User: Which surface of the target, a PaaI family thioesterase from a Syntrophomonadaceae bacterium, does this nanobody cover?

Target: MEKQPVARDCFICGWNNEISMKADYYNDVEAGQVFTEVTIPSYGDGWPGIAHGGIVAALLDETSYRSIWLDGNYQRVMATAEMDVRFLRPTPTGQTLKAVGWTVEMDDVQAQVIAEIRLLDGTVTARCKGLLLKPSEAFLEKCNYEAEISVWKVRED

Starting nanobody: QVQLVESGGGLAKPGGSLRLSCVATGTSGFIYAMGWYRQAPGKDRELVAEIILLSRKRYADSVKGRFTISRDDAKNAVYLQMSDLKSEDTAVYYCNIRLRDPETWSPDLDSYWGQGTRVTVSS

The predicted pose of the binder on its target:
Amino acid sequence: MEKQPVARDCFICGWNNEISMKADYYNDVEAGQVFTEVTIPSYGDGWPGIAHGGIVAALLDETSYRSIWLDGNYQRVMATAEMDVRFLRPTPTGQTLKAVGWTVEMDDVQAQVIAEIRLLDGTVTARCKGLLLKPSEAFLEKCNYEAEISVWKVRED
Amino acid sequence: QVQLVESGGGLAKPGGSLRLSCVATGTSGFIYAMGWYRQAPGKDRELVAEIILLSRKRYADSVKGRFTISRDDAKNAVYLQMSDLKSEDTAVYYCNIRLRDPETWSPDLDSYWGQGTRVTVSS
Repeated sequence: MEKQPVARDCFICGWNNEISMKADYYNDVEAGQVFTEVTIPSYGDGWPGIAHGGIVAALLDETSYRSIWLDGNYQRVMATAEMDVRFLRPTPTGQTLKAVGWTVEMDDVQAQVIAEIRLLDGTVTARCKGLLLKPSEAFLEKCNYEAEISVWKVRED
Repeated sequence: QVQLVESGGGLAKPGGSLRLSCVATGTSGFIYAMGWYRQAPGKDRELVAEIILLSRKRYADSVKGRFTISRDDAKNAVYLQMSDLKSEDTAVYYCNIRLRDPETWSPDLDSYWGQGTRVTVSS
């Protein structure tokens, strides 16, 4: 399966961030899904052995967002405007999880996206529905978007 | 109810051109993929070309460089421009779309097919 590039400093995927989860994302083009198998480290705890809800939300945000790149257009940029998170069961730290994301609506200026976090037995621990909006050109210039994406790379392993 | 109406098939000479069209109606979900498959007598149905999401185009190796897929989102239409036709392109061509229901939390894609349009390439 095709492996997506990763950002430099992203907390979820970043290749140059000591505390990044270093998630690797793959395109399942046939299923119309993006996925990762990833472990939340213990420094992501809220309760002992249980991921902080904010960390769970960050993984869901990244996973759902990455579904807009299933067509290989990694220059498409949006920003999360809204996210509805449902915490169904405790999400453990220190064990392998599967996160899966997909797009339910998209055009040039907006997307609606979904992600789930699953235990390897298929149990869903959390899910989200997100609204993504295309940022203004002024915002992209202010954050130096072109320079940022120029250092994105497919992580080797 | 989802319906796919294909047109543009017919008889062509080797080296000729045809343009297939497919219009989707009754779609209430998000169209993840639109494309064309073909089936020659005695063979399995095979992918010819498809557009995934907004911009990914995939082509069978046998048609790459000769066929071009495009879509018109305003009409929910997909087109296949076939150039430099060969006898081995003779087949029934099927329009295909894959939809996702936005009202569920399901990742499942539902697949819909047209009735097929025959393309015959002979001298």

Advisor: It covers the target's Val29 to Gln33 segment, a loop around Asp71, and strands carrying Trp102 to Met106 and Arg127 to Lys129. Both chains are numbered sequentially, without an antibody scheme. All structures and outcomes here are computed predictions, with no binding measured.

User: What does R56Y/S111D do to the nanobody?

Advisor: Predicted binding is essentially unchanged. In CDR2, Arg56 forms a salt bridge with target Glu2 and a hydrogen bond to the Leu70 backbone. Tyr56 keeps only the packing against target Asp71, and neighbouring Ser55 loses a hydrogen bond to that residue. Binder position 111 makes no lasting contact either way. The starting design remains the parent sequence, the best so far, on which each trial builds.

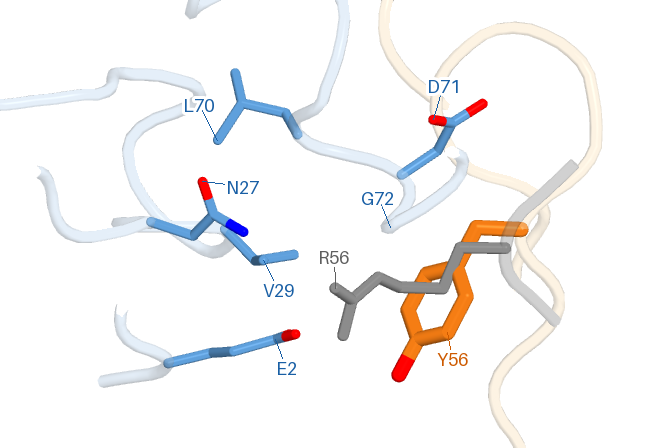
R56Y near target Glu2, Leu70 and Asp71, with the old side chain gray, the new one orange and target residues blue. Only one of the repeated predictions is pictured each time, with dashes for its possible hydrogen bonds; only those that persist from model to model count as bonds in the text.

User: How about F30L?

Advisor: It is predicted to be tolerated, with no gain, so it is not kept. Phe30 in CDR1 lies along target residues Thr103 to Met106, whereas Leu30 touches only Thr103. The ring's broader coverage appears dispensable.

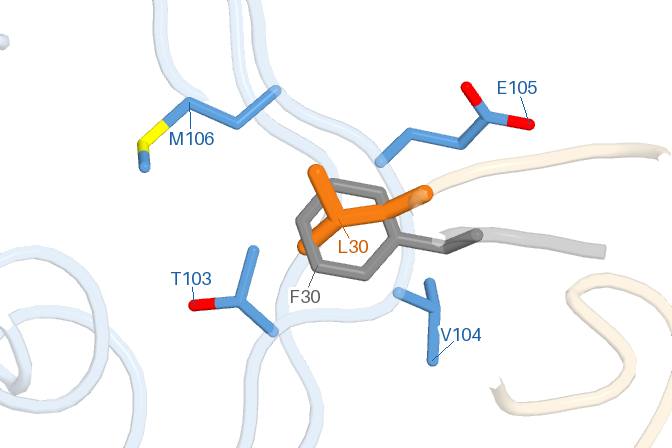
F30L beside target Thr103, Val104, Glu105 and Met106.

User: And S55G/R98S?

Advisor: This ranks far worse and is dropped. Binder Ser55 hydrogen bonds to target Asp71 through both backbone and side chain, while Arg98 in CDR3 engages the charge and backbone of target Glu30. Glycine removes the hydroxyl and serine the positive charge, but the variant has no reliable placement, and neither change can be singled out.

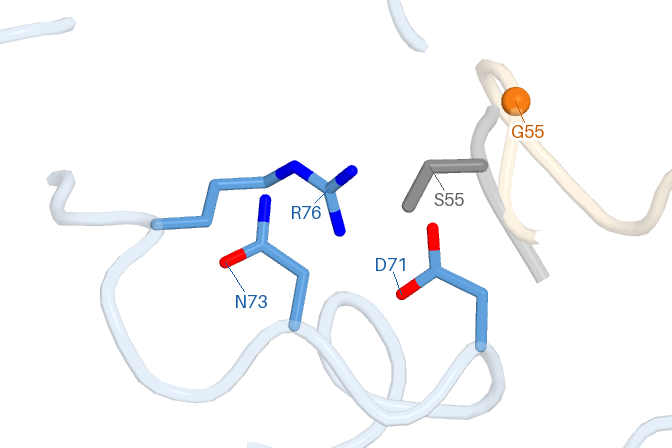
S55G with target Asp71, Asn73 and Arg76.

User: What happens with Y32R/I52V?

Advisor: Predicted binding is greatly reduced, so the parent sequence stays. Tyr32 in CDR1 hydrogen bonds to the backbone of target Val29 and rests on Gly32, while Ile52 in CDR2 packs against that valine. The new arrangement is uncertain. A flexible, charged arginine may replace the ring poorly, and a shorter side chain at 52 may loosen the packing.

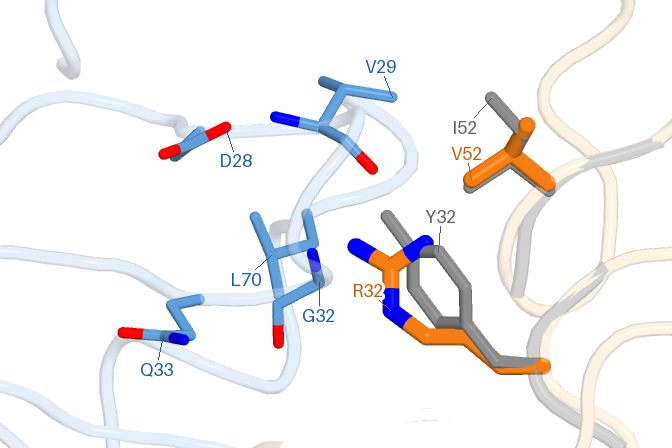
Y32R/I52V laid onto the parent sequence's pose, near target Val29, Gly32 and Leu70.

User: What about F30L/R56L?

Advisor: The pair is predicted to improve binding and becomes the parent sequence. Binder Leu30 covers less of the strand than phenylalanine, but touches target Thr103 and makes a backbone-to-backbone hydrogen bond with Val104. Binder Leu56 gives up arginine's polar bonds and lies against target Val29 and Asp71. Since F30L alone is neutral, the new hydrophobic contact with Val29 plausibly helps, though the two changes may depend on each other.

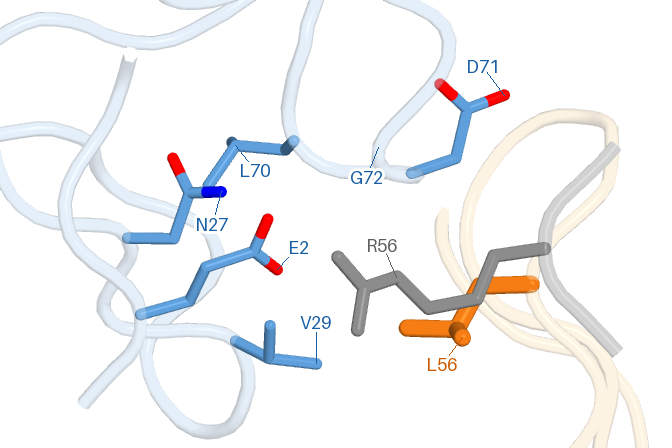
R56L among target Glu2, Val29, Leu70 and Asp71.

User: How does Y32R/R100S fare?

Advisor: It is predicted to be severely damaging and is discarded. Arg100 in CDR3 hydrogen bonds to the backbones of target Ala31, Gly32 and Thr103 and leans on Trp102. Serine seems too short to span those sites, but the binder also loses Tyr32, and no dependable structure emerges to separate the effects.

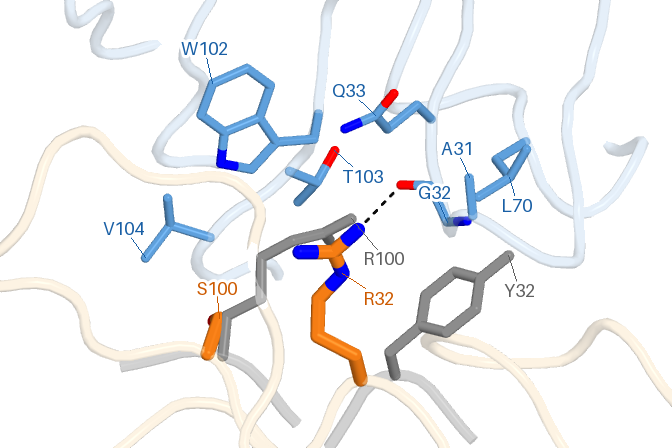
Y32R/R100S with target Ala31, Gly32, Trp102 and Thr103.

User: What does L54Q do?

Advisor: Predicted binding is improved, and the change is carried forward. Leu54 in CDR2 packs against target Met106. Gln54 instead hydrogen bonds to target Arg76, keeping the backbone bond to Asp71. An amide can accept a hydrogen bond from arginine, so it probably suits this polar edge better than a hydrocarbon does.

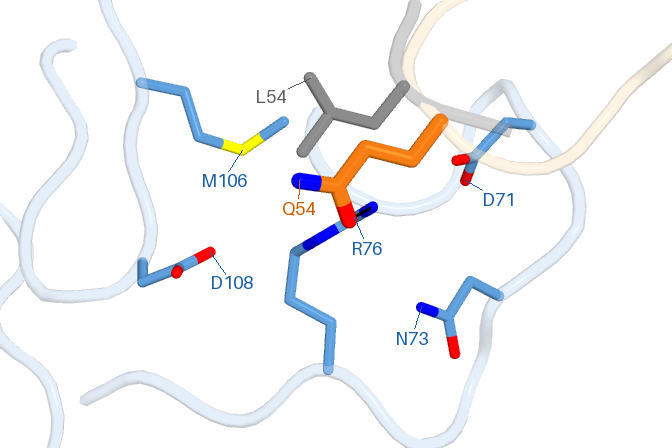
L54Q near target Asp71, Arg76 and Met106.

User: And L30N/R100V?

Advisor: That trial ranks far worse, leaving the parent sequence as it is. Binder Leu30 had been packing against target Thr103 and Glu105, and asparagine offers less nonpolar surface. Valine at 100 cannot reproduce arginine's side-chain hydrogen bonds. Either loss could matter, as the variant cannot be placed with confidence.

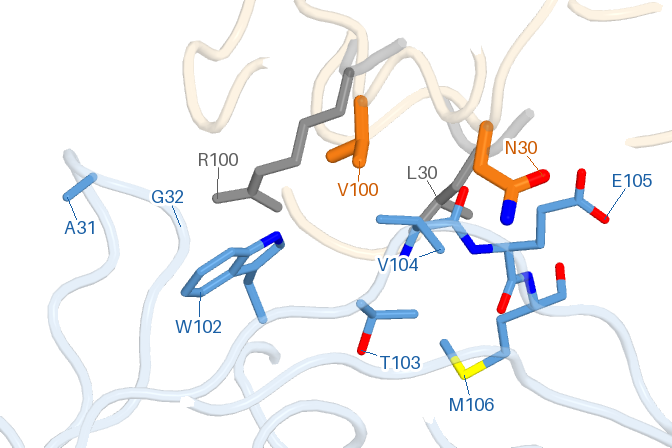
L30N/R100V overlaid on the parent sequence's pose, with target Gly32, Trp102, Thr103 and Glu105.

User: What is the effect of Y32H/S55N?

Advisor: It is predicted to impair binding heavily and is not adopted. Histidine may fall short of the target Val29 backbone that tyrosine reaches, and asparagine may not fit serine's close pairing with target Asp71. Both ideas rest on the old contacts, because the new complex is poorly defined.

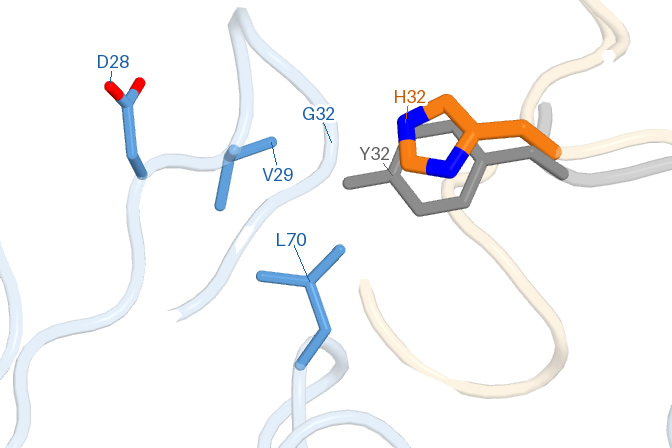
Y32H beside target Val29, Gly32 and Leu70.

User: How about L56F/R58Q?

Advisor: Predicted binding is reduced, so neither is kept. Binder Phe56 touches target Val29 and Asp71 just as leucine does. Arg58 in CDR2 forms a salt bridge with target Glu30 in the parent sequence, while Gln58 finds no stable partner. The lost charge pair is the visible difference, although the bulkier ring could contribute.

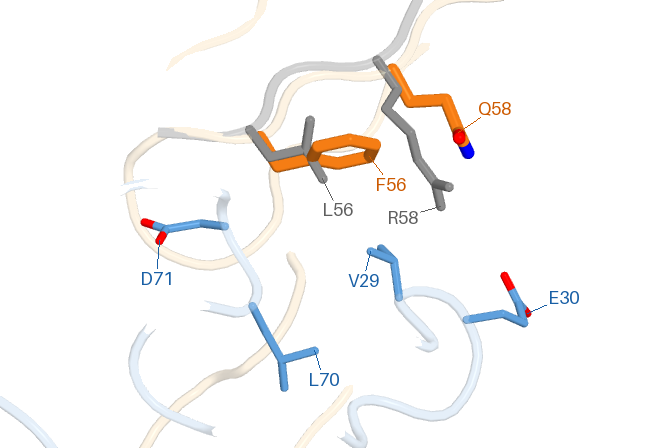
L56F/R58Q with target Val29, Glu30 and Asp71.

User: What comes of S55I/R100I?

Advisor: The variant ranks far worse and is set aside. Both positions exchange hydrogen-bonding side chains for branched hydrocarbons, which presumably leaves target Asp71 and the backbone around Gly32 short of partners. The prediction gives no trustworthy geometry to confirm this.

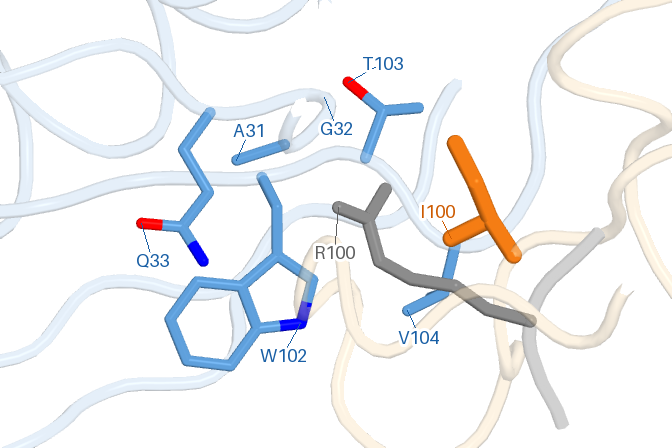
R100I superposed on the parent sequence's pose, near target Ala31, Gly32, Trp102 and Thr103.

User: And I52F/L109N?

Advisor: Predicted binding is sharply reduced, and the parent sequence stands. Binder Ile52 sits against target Val29, where phenylalanine might crowd the interface. Leu109 in CDR3 only grazes target Glu30 to Gly32, though it could support its own loop. Without a settled binding mode, the cause stays open.

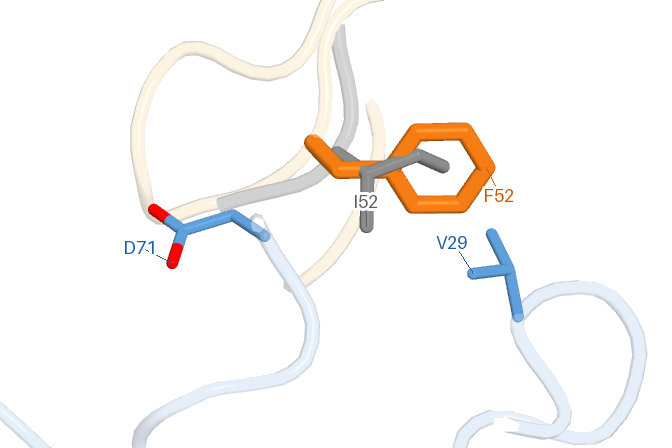
I52F laid onto the parent sequence's pose, beside target Val29 and Asp71.

User: What does L30H do?

Advisor: It is predicted to be damaging and is dropped. Binder His30 still touches target Glu105 but loses leucine's packing on Thr103 and the backbone bond to Val104. As both phenylalanine and leucine are accommodated, this position seems to prefer a nonpolar side chain.

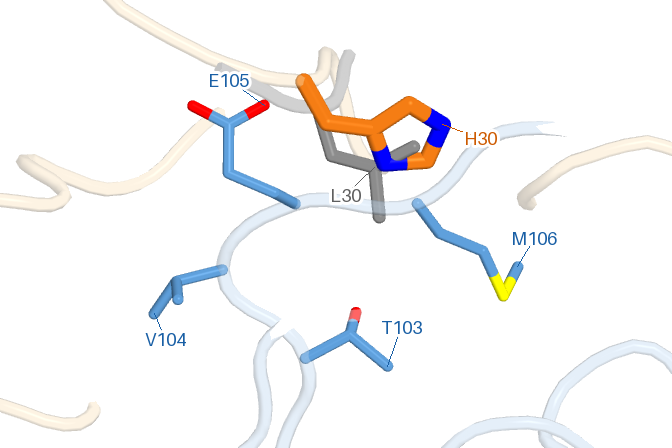
L30H along target Thr103, Val104 and Glu105.

User: How does L53M compare?

Advisor: It ranks about the same, so leucine stays. Leu53 in CDR2 contacts target Leu70, Asp71 and Met106. Methionine keeps these and also reaches Ile68, without evident benefit. Either hydrophobic side chain seems adequate here.

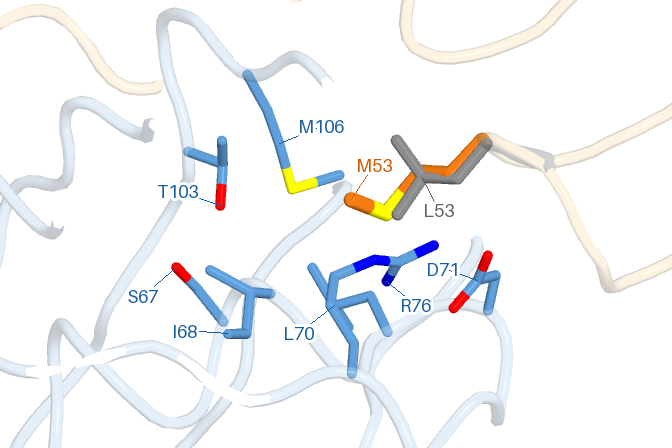
L53M among target Ile68, Leu70, Asp71 and Met106.

User: What about P102D/W105M?

Advisor: These CDR3 changes are predicted to be tolerated, but bring no gain and are not kept. Binder Pro102 touches target Glu105 and makes a backbone hydrogen bond to Lys129, whereas Asp102 puts a negative charge near that glutamate. Binder Trp105 spreads over target Arg86, Ile114 and Arg127 to Lys129, while methionine retains only Ile114 and Arg127. Contacts gained elsewhere may compensate, as binder Arg98, Arg100 and Pro107 add interactions with target Glu30, Val104 and Gln33, respectively.

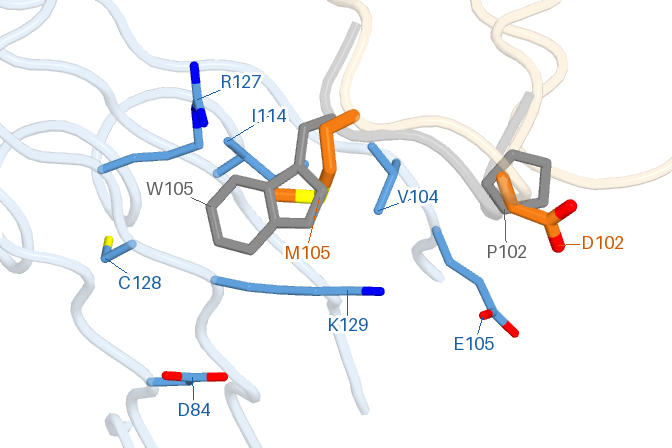
P102D/W105M near target Glu105, Ile114, Arg127 and Lys129.

User: What happens with Y32Q?

Advisor: It is predicted to impair binding greatly and is rejected. Binder Gln32 still rests on target Gly32 but lacks the hydrogen bond to the Val29 backbone. Binder Arg98 loses its bond to the target Glu30 backbone, and target Leu70 now meets binder Ile52 instead of Leu53. This single change suggests that tyrosine's rigid ring and hydroxyl help position the surrounding interface.

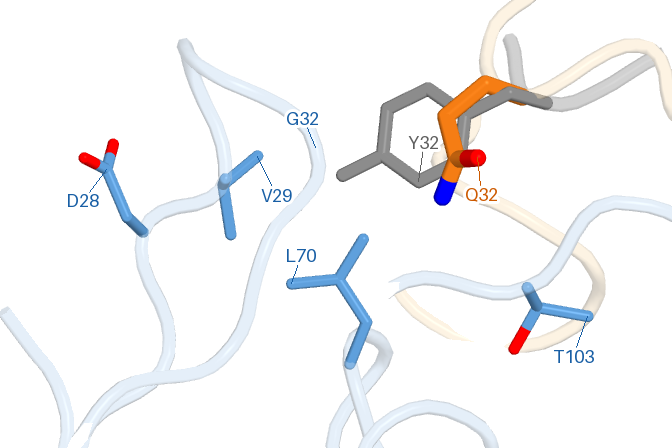
Y32Q with target Val29, Gly32 and Leu70.

User: And R98L/E103H?

Advisor: The pair is predicted to be advantageous and joins the parent sequence. Binder Leu98 gives up arginine's hydrogen bond to the target Glu30 backbone and makes no persistent contact, nor does binder position 103 before or after. Elsewhere, binder Arg100 gains packing against target Val104, and binder Pro107 against target Gln33. CDR3 may settle differently, but the changed residues' own contacts do not explain the gain.

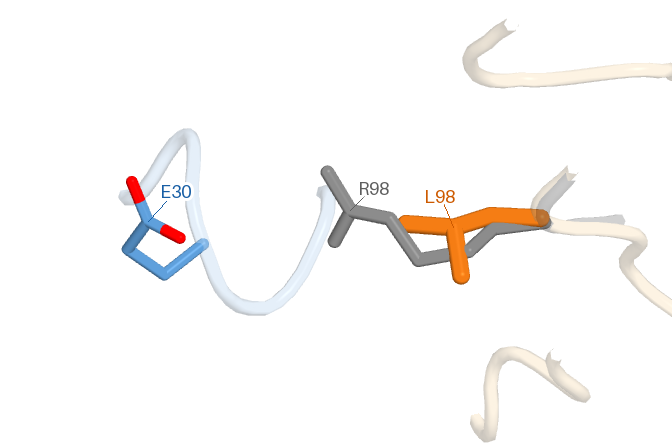
R98L and target Glu30.

User: Which design ranks best overall?

Advisor: The one carrying F30L/L54Q/R56L/R98L/E103H, which ranks far better than the start and has a confidently predicted interface.

Final nanobody: QVQLVESGGGLAKPGGSLRLSCVATGTSGLIYAMGWYRQAPGKDRELVAEIILQSLKRYADSVKGRFTISRDDAKNAVYLQMSDLKSEDTAVYYCNILLRDPHTWSPDLDSYWGQGTRVTVSS

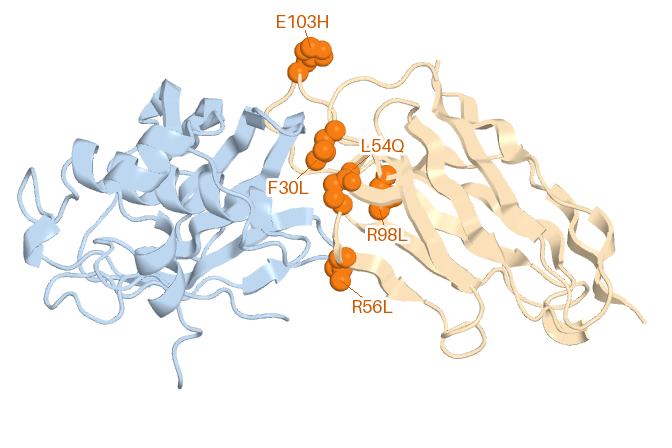
The whole final complex, with the target pale blue, the binder pale orange and side chains that differ from the start as orange spheres.

User: So what does this target want from a binder?

Advisor: The predictions favor hydrogen bonds to its exposed backbone, surrounded by nonpolar packing. Binder Tyr32 has the clearest support. Binder Arg100, bridging two stretches of target backbone, and Ser55, paired with target Asp71, also look worth keeping, as does binder Ile52, though none of these is changed alone.

Elsewhere on the binder, they favor leucine at 30 and 56, leucine or methionine at 53, and probably Arg58 opposite target Glu30. Glutamine is preferred to leucine at 54, although its bond to target Arg76 is absent from the final model. Binder Trp105 covers a broad patch but appears replaceable, and the arginines at 56 and 98 are not required. The predictions argue against replacing Tyr32, putting polar side chains at 30, or using combinations that strip the hydrogen-bonding groups from 55 and 100.